The target is HypA from Methylobacter tundripaludum, a nickel-binding protein involved in hydrogenase maturation. The site is its C-terminal strand and the adjoining helix and loops, and the binder is an antibody Fv. All the structures and binding outcomes here are computed, and none has been measured.

Target sequence: MHEMSLCESILQVLEQQAEAQQYSKVKTVWLEIGALASVETEALRFSFDVVMQGSLADHAQLEIIEVPGQAWCMPCSRNVVVQQLYDLCPHCGSHQLQVNSGDQMRIKELEVE

Starting design: VH: QVQLVQSGAEVKKPGSSVKVSCKASGGSLSNYSISWVRQAPGQGLEWMGWIFPKDGNTNYAQKFQGRVIITADESSNTAYMELNSLKSEDTAVYYCAKGNTVNLDGLIIRNLNPLNIWGQGTMVTVSS VL: DIVLTQTPLSLPVSLGDQASISCRSSQSVVNSYGNTYLHWYLQKPGQSPKLLIYKVSNRASGVPDRFSGSGSGTDFTLKISRVEAEDLGVYFCSQSLEYDVFTFGAGTKLELK

The predicted pose of the binder on its target:
């Protein structure tokens, strides 16, 4: 499952940084999730609890920060905010958009001990 | 584990400057902030400022703005605090301490034990 | 800047007494995620400060459970249920709302009557 694989990748990062930064427990994880990243947040929350069980992030709080999509509209020659992949330009209605941000997920911040 | 070892005690005259060093061992300073905190005899703690050694960014407490210069040398794994225009009220123990934030290319790692690694302190005495 | 006001500045006690120390912040120490970055330190004579309580109520590793912290908003309290000789020293509240920007209260000296 997509969300399970994402959480397994997150855990790998948490474990690598635990060794590098000398912490033993993760208390809170903040994720930035782009509106265009094709991530279902409730499935992600469920997958997080399952994947982190028994790990250094067991019982960690998961905080999700939603980030709007940005795309360059070719006809308007400007950046516009989009909410979904395949949205039309809100200014001119064009399909000629090139997504340039809001399509990724990343770990923003960790609270550790 | 990271340990912070500071330079020795100093006696200075009013109007002069002091530069205290803080050398890390058992780990690198590069990704961490280093804070400087002082304590006058019988008084409380005053945060002076911090540096992120990797990028050289500093933040100074308003009270010390214009008189304090905090620097770092990655090659020697050492941070420095220089305080200029010394007055008798600058007589204090000066501590360096490892900050509670690591910034790894936009990933913030915040330790719940803020200022949990302190140097041994450096006594600076300012007298005429 | 955030100012922390501690009361009392001196707290004479007998061993076995309950002790209570107040810290009042001039403005909120709650970040945009709802975390309250208010901490307590103990400095024993001739030593560097040592962390007791972080984020209002969490005991640092090795801190006995007779220490407890509470509070919300701008008003915070440290309590010691039964003072022992090893608890004597100066207690500081501290805030770290901005990344590595710290301020400290003036301190409360816990001393024998």
């Amino acid at each position: 499952m997509h969300e399970m694989s994402l959480c397994e990748s997150i855990l790998q990062v948490l474990e690598q940084q635990a060794e590098a930064q000398q912490y033993s427990k993760v208390k809170t994880v903040w994720l930035e999730i782009g509106a265009l990243a094709s991530v279902e947040t409730e499935a992600l929350r469920f997958s997080f609890d399952v994947v982190m069980q028994g790990s250094l992030a067991d019982h960690a709080q998961l905080e999700i920060i939603e980030v709007p999509g940005q795309a360059w509209c070719m006809p308007c020659s400007r950046n516009v905010v989009v909410q979904q992949l395949y949205d039309l330009c809100p200014h001119c209605g064009s399909h000629q958009l090139q997504v340039n941000s809001g399509d990724q997920m990343r770990i923003k911040e960790l609270e550790v001990e | 584990q990271v340990q912070l070892v500071q330079s020795g005690a100093e006696v200075k005259k009013p109007g002069s400057s002091v530069k205290v060093s803080c050398k890390a061992s058992g780990g690198s300073l590069s990704n961490y902030s280093i804070s400087w905190v002082r304590q006058a005899p019988g008084q409380g703690l005053e945060w002076m400022g911090w540096i992120f050694p990797k990028d050289g960014n500093t933040n100074y407490a308003q009270k010390f703005q214009g008189r304090v210069i905090i620097t770092a040398d990655e090659s020697s794994n050492t941070a420095y605090m220089e305080l200029n225009s010394l007055k008798s009220e600058d007589t204090a123990v000066y501590y360096c301490a490892k900050g509670n934030t690591v910034n790894l290319d936009g990933l913030i790692i915040r330790n719940l034990n803020p200022l949990n690694i302190w140097g041994q302190g450096t006594m600076v005495t300012v007298s005429s | 800047d955030i100012v922390l006001t501690q009361t009392p500045l001196s707290l004479p006690v007998s061993l076995g007494d309950q002790a209570s120390i107040s810290c009042r912040s001039s403005q909120s120490v709650v970040n945009s995620y709802g975390n309250t970055y208010l901490h307590w330190y103990l400095q024993k004579p001739g030593q560097s400060p040592k962390l007791l309580i972080y984020k209002v109520s969490n005991r640092a590793s090795g801190v006995p459970d007779r220490f407890s912290g509470s509070g919300s908003g701008t008003d915070f309290t440290l309590k010691i249920s039964r003072v022992e000789a090893e608890d004597l020293g100066v207690y500081f509240c501290s805030q770290s709302l901005e990344y590595d920007v710290f301020t400290f209260g003036a301190g409360t000296k816990l001393e024998l009557k």

Numbering runs sequentially along each chain, with no antibody scheme, and residues without a heavy-chain or light-chain label belong to the target. At the start, CDR-H3 lies along the target's strand, with heavy-chain Ile108, Arg110 and Leu112 making backbone hydrogen bonds to Lys108, Leu110 and Val112. Heavy-chain Leu107 rests on Ile107, and heavy-chain Ile109 sits among Gln17, Tyr23, Leu110 and Val112. Light-chain Tyr37 and Lys55 engage Glu111, light-chain Tyr54 bonds to Glu113, and light-chain Tyr33 lies against Trp30 and Ile65. Each design is made from, and compared with, the best so far, which we call the template.

Heavy-chain N111S seems to enhance predicted affinity. The asparagine in CDR-H3 packs against the target's Val112, whereas the serine only grazes it, and light-chain Tyr99 gains packing and a hydrogen bond with Glu109. The smaller side chain may let the Fv settle differently along the strand. This design becomes the template.

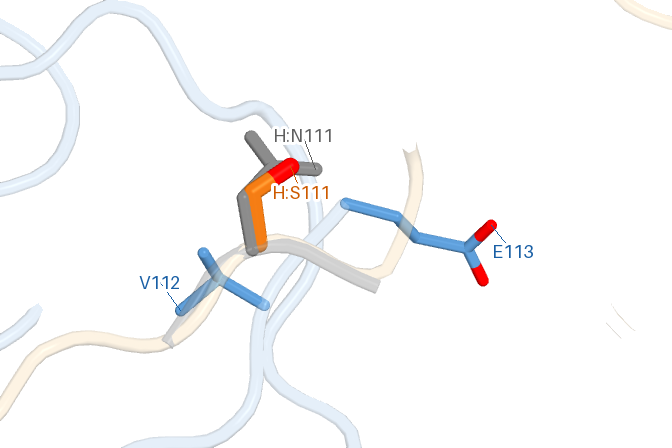
Heavy-chain N111S near target Val112 and Glu113, with the old side chain gray, the new one orange and target residues blue, as in all the close-ups. The close-ups each come from a single predicted structure, whose polar contacts are dashed; some don't hold up in repeat predictions, and the text doesn't count them.

Heavy-chain N103D + light-chain Y33F is predicted to weaken binding greatly. Heavy-chain Asn103 has no steady target contact in the template, and light-chain Tyr33 leans on Trp30. The variant cannot be placed with confidence, so there are no new contacts to explain the loss.

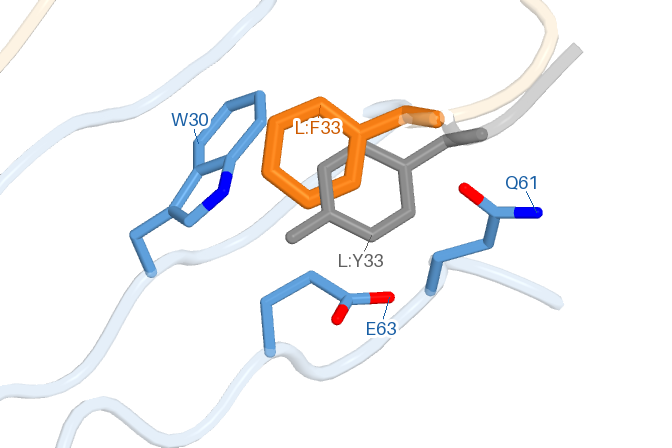
Light-chain Y33F, with the variant laid onto the template's pose, beside target Trp30, Gln61 and Glu63.

From what the model says, heavy-chain L107I + R110H likely diminishes binding severely. No reliable pose emerges. Both positions lie in the stretch of CDR-H3 that follows the strand, the leucine touching Ile107 and the arginine's backbone bonding to Leu110 and Val112. Either mutation might disturb that pairing.

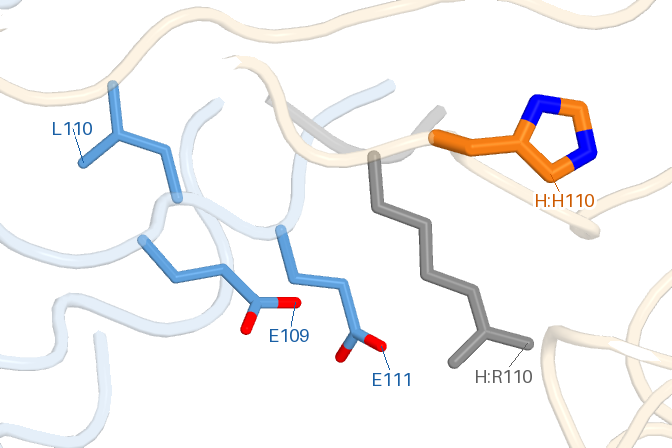
Heavy-chain R110H, overlaid on the template's pose, with target Glu109, Leu110 and Glu111.

Light-chain Y33F alone seems to diminish predicted affinity. The phenylalanine in CDR-L1 packs on Trp30 just as the tyrosine does, so the contacts do not account for the cost of removing the hydroxyl. The template keeps its tyrosine.

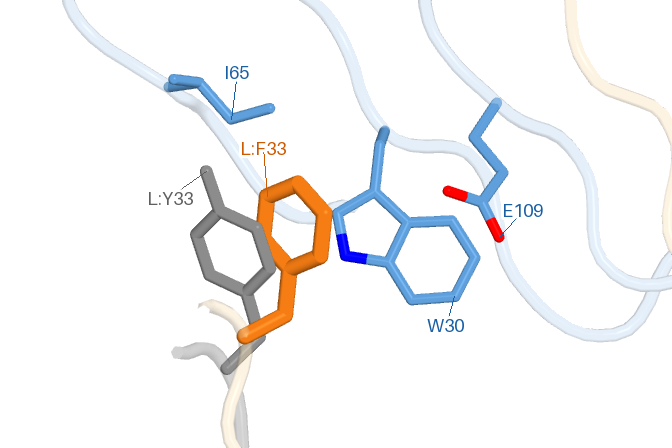
Light-chain Y33F, with the old binder laid onto the new pose, near target Trp30, Ile65 and Glu109.

Light-chain Y33A + Y37N + Y99R weakens computed binding considerably. The alanine still touches Trp30, but the asparagine and arginine find no lasting partner, and the tyrosines' hydrogen bonds to Glu111 and Glu109 disappear. Heavy-chain Leu112 also leaves Lys27. Asparagine is probably too short, and arginine's positive charge is apparently not enough to replace a well-placed tyrosine beside a glutamate.

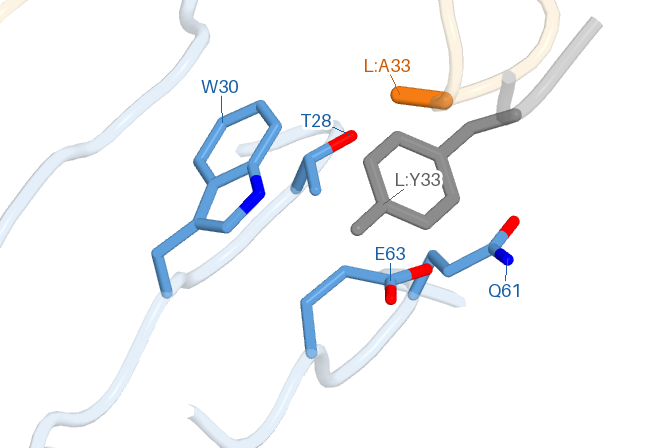
Light-chain Y33A with target Thr28, Trp30, Gln61 and Glu63.

By the model's account, heavy-chain L107W + I108D + R110N likely diminishes binding sharply. The complex has no dependable pose. Tryptophan adds bulk where leucine meets Ile107, and aspartate brings a negative charge where isoleucine packs on Glu109. Aspartate and asparagine are also poor strand formers, a plausible liability at positions whose backbones pair with the target.

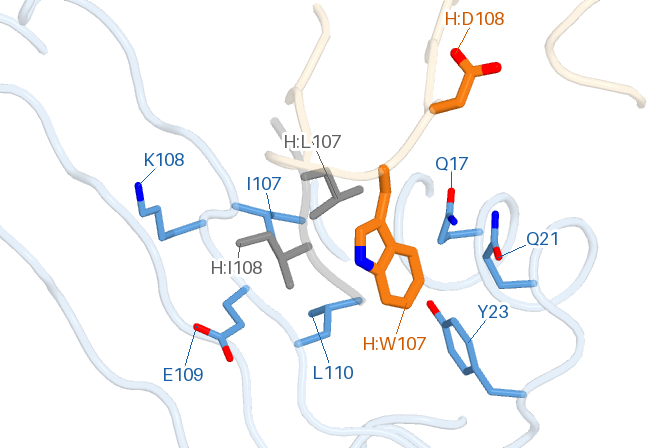
Heavy-chain L107W + I108D among target Gln17, Gln21, Tyr23 and Ile107 through Leu110.

Heavy-chain L112K seems to leave predicted affinity about intact. The leucine packs against Lys27 and Glu111 and makes a backbone bond to Val112, while the lysine trades these for packing and a salt bridge with Glu113. Heavy-chain Leu104 picks up Gln21, but light-chain Tyr37 lets go of Glu111. The gains and losses appear to cancel, and the template stays as it is.

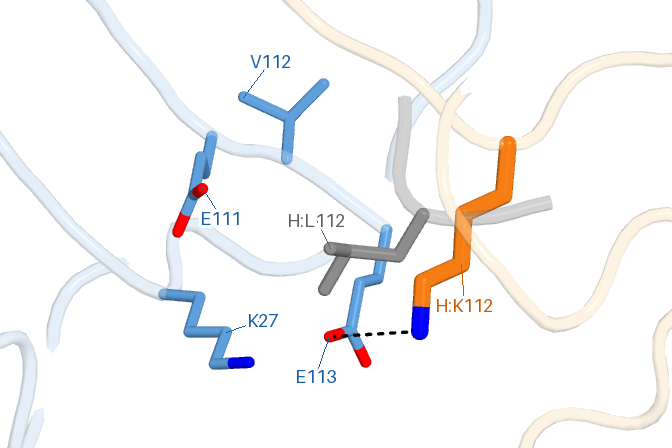
Heavy-chain L112K beside target Lys27, Glu111, Val112 and Glu113.

Heavy-chain I108D + S111H + light-chain N31S is expected to weaken binding a great deal. The model settles on no clear pose. In the template, light-chain Asn31 makes no steady contact and heavy-chain Ser111 just brushes Val112. An aspartate next to Glu109 is again a suspect, though the mutations cannot be separated.

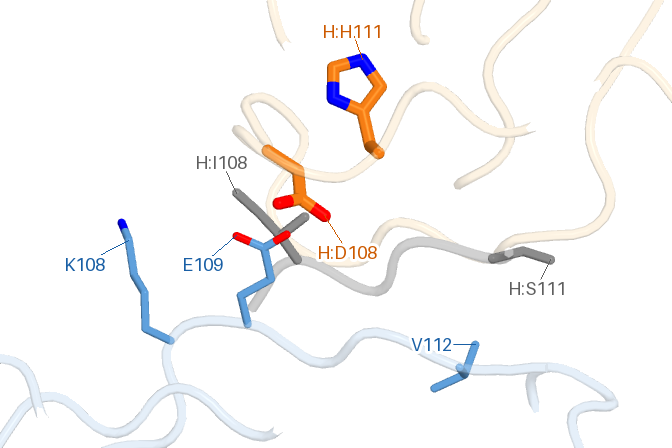
Heavy-chain I108D + S111H, overlaid on the template's pose, with target Lys108, Glu109 and Val112.

According to the model, heavy-chain L107I + L112I likely diminishes binding markedly. The pose is again uncertain. The leucines hold opposite ends of the paired stretch, one at Ile107 and the other at Lys27, Glu111 and Val112. Isoleucine is similarly hydrophobic but branches closer to the backbone, so shape may be the trouble at either end.

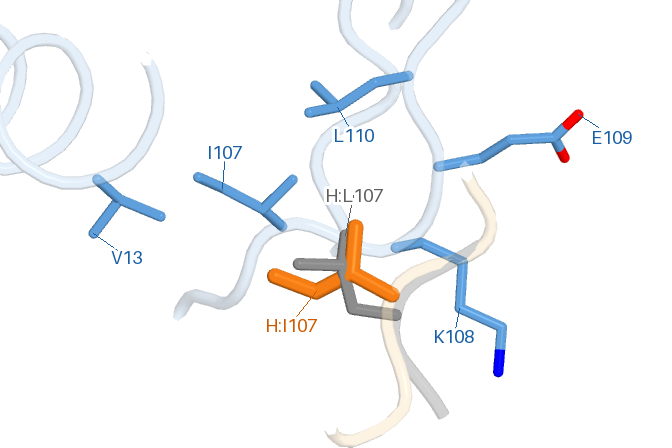
Heavy-chain L107I with target Val13 and Ile107 through Leu110.

Heavy-chain L112K + light-chain N31S + Y33F seems to enhance predicted affinity. The pose shifts, and the light chain gathers around the target's C terminus. The phenylalanine leaves Trp30 for Lys25, Val26, Lys27 and Glu113. The serine hydrogen-bonds to Glu113, where the asparagine had no partner, and the lysine forms its salt bridge there too. Light-chain Tyr37 switches from Glu111 to Glu113.

Along CDR-H3, heavy-chain Leu104 reaches Gln21, heavy-chain Leu107 adds Leu110, and heavy-chain Gly106 gains a backbone hydrogen bond with the target's Arg106. Heavy-chain Ile109 loses Tyr23, and light-chain Tyr99 loses its bond to Glu109. Since heavy-chain L112K alone is neutral and light-chain Y33F alone is unfavorable, the gain may come from the serine or from the combination in its new pose. All three mutations enter the template.

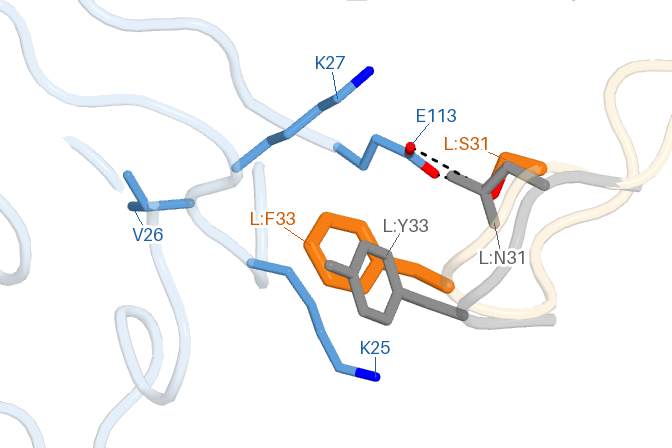
Light-chain Y33F + N31S, with the old binder laid onto the new pose, near target Lys25, Val26, Lys27 and Glu113.

Heavy-chain G106Y + I109S + light-chain Y37H weakens modelled binding greatly. No trustworthy pose remains. Serine would give up most of the isoleucine's packing against Gln17, Leu110 and Val112, and histidine may fall short of Glu113. The new tyrosine also puts a ring where glycine bonds to the target's Arg106. Any of these could contribute.

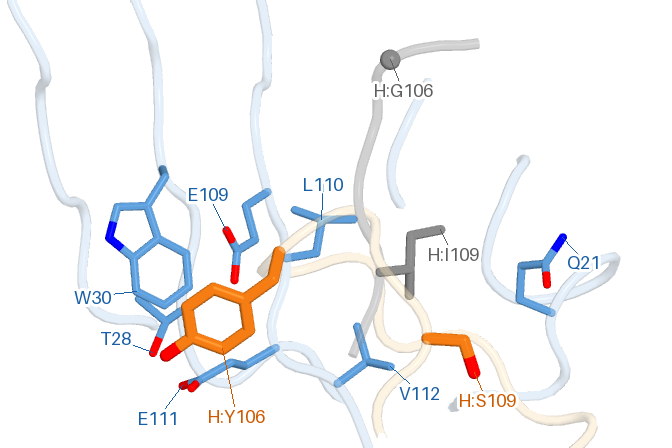
Heavy-chain I109S + G106Y, overlaid on the template's pose, with target Gln21, Thr28, Trp30 and Glu109 through Val112.

From what the model says, heavy-chain L104N + I108H + light-chain Y37N likely diminishes binding substantially. The histidine keeps the isoleucine's backbone bonds and its contact with Glu109. However, heavy-chain Asn104 no longer holds Gln21, light-chain Asn37 scarcely reaches Glu113, and heavy-chain Gly106 and Arg110 lose the target's Arg106 and Glu111, respectively. Heavy-chain Leu107 gains Gln17 and Glu109, but strand pairing seems insufficient once the flanking contacts loosen.

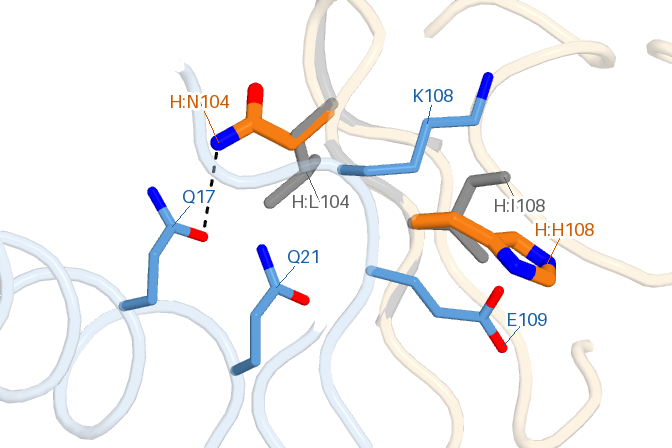
Heavy-chain I108H + L104N with target Gln17, Gln21, Lys108 and Glu109.

Heavy-chain I108L + S111R + light-chain S31L seems to diminish predicted affinity steeply. Heavy-chain Leu108 preserves the strand contacts, and the arginine even adds packing and a hydrogen bond to the backbone of Gln21. But light-chain Leu31 cannot make the serine's bond to Glu113, heavy-chain Lys112 loses its salt bridge there, and light-chain Phe33 slips off Val26. Heavy-chain Leu107 also takes over packing on Glu109 from heavy-chain Arg110. The weakened grip on Glu113 plausibly outweighs the gains.

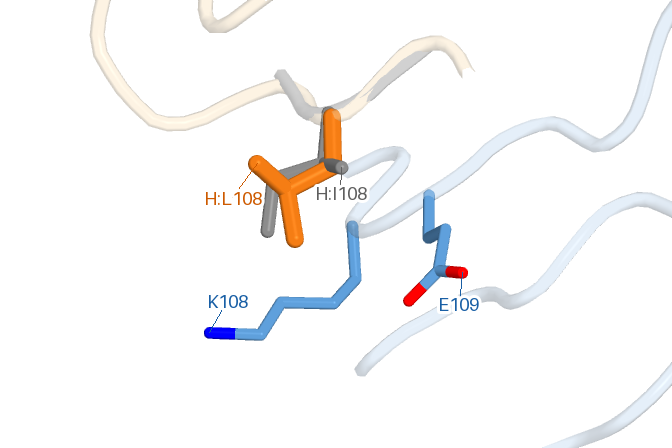
Heavy-chain I108L beside target Lys108 and Glu109.

Light-chain S31K + Y37N is predicted to weaken binding heavily. Both original residues hydrogen-bond to Glu113, and neither replacement keeps a steady contact, despite the lysine's complementary charge. The pose moves, giving heavy-chain Lys112 a salt bridge to Glu111 and returning heavy-chain Ile109 to Tyr23, while CDR-H3 loses contacts with the target's Arg106, Leu110 and Glu111. Reach and geometry appear to matter more here than charge alone.

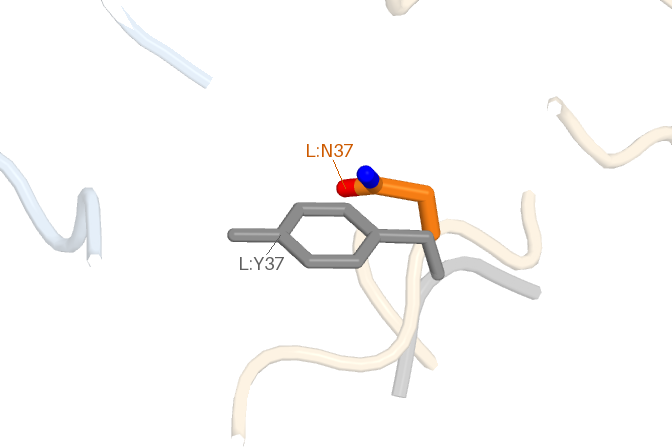
Light-chain Y37N, with the old binder laid onto the new pose and no target residue close enough to draw.

Going by the model, heavy-chain G106R + light-chain N35F likely enhances binding. The new arginine retains the glycine's backbone bond to the target's Arg106 and packs against that residue, although this brings like charges close. The phenylalanine in CDR-L1 exchanges the asparagine's hydrogen bond to Glu113 for packing on Lys25 and Glu113. Added contact surface at both ends of the site may explain the gain, but neither mutation is tested alone. Both are carried forward.

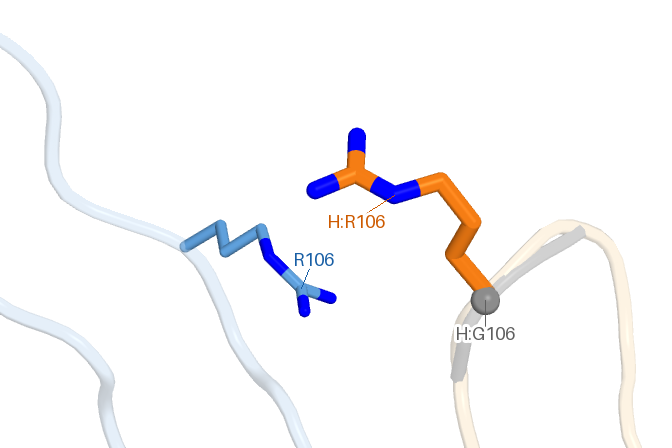
Heavy-chain G106R beside the target's Arg106.

This last design, heavy-chain G106R + N111S + L112K with light-chain N31S + Y33F + N35F, is the best overall. It has a confidently modelled interface and is predicted to bind far better than the starting design.

Final design: VH: QVQLVQSGAEVKKPGSSVKVSCKASGGSLSNYSISWVRQAPGQGLEWMGWIFPKDGNTNYAQKFQGRVIITADESSNTAYMELNSLKSEDTAVYYCAKGNTVNLDRLIIRSKNPLNIWGQGTMVTVSS VL: DIVLTQTPLSLPVSLGDQASISCRSSQSVVSSFGFTYLHWYLQKPGQSPKLLIYKVSNRASGVPDRFSGSGSGTDFTLKISRVEAEDLGVYFCSQSLEYDVFTFGAGTKLELK

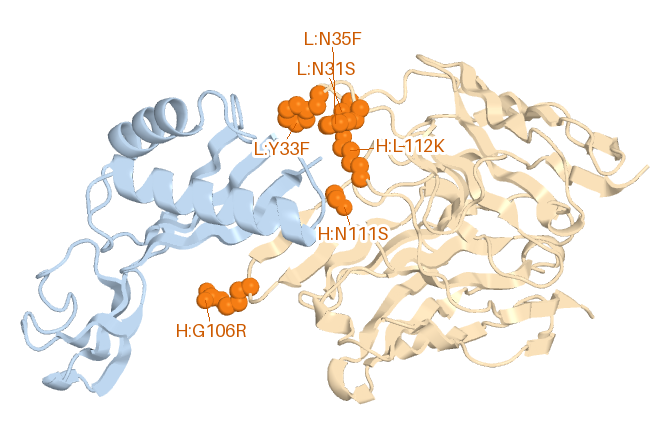
The whole final complex, with the target pale blue, the binder pale orange and the side chains that differ from the start as orange spheres.

The predictions favor a CDR-H3 that pairs with the target's strand through the backbone of heavy-chain Ile108 and Arg110, the latter also forming a salt bridge with Glu109. Hydrophobic side chains support it, with heavy-chain Leu107 on Ile107 and Leu110, heavy-chain Ile109 on Gln17, Leu110 and Val112, and heavy-chain Leu104 on Gln21. Serine is preferred to asparagine at heavy-chain 111, and arginine is accommodated at heavy-chain 106.

At the target's C terminus, the predictions favor surrounding Glu113 with a positive charge from heavy-chain Lys112 and hydroxyls from light-chain Ser31 and Tyr37. Aromatic rings at light-chain 33 and 35 cover Glu113 and the Lys25 region, though phenylalanine at light-chain 33 is favored only in combination, with the shifted pose.

The predictions argue against replacing heavy-chain Leu107, Ile108 or Arg110, even conservatively, putting an acid next to Glu109, making heavy-chain 109 small and polar, shortening light-chain Tyr37, or enlarging light-chain Ser31. These warnings all come from designs with several mutations, so the share of each position remains uncertain.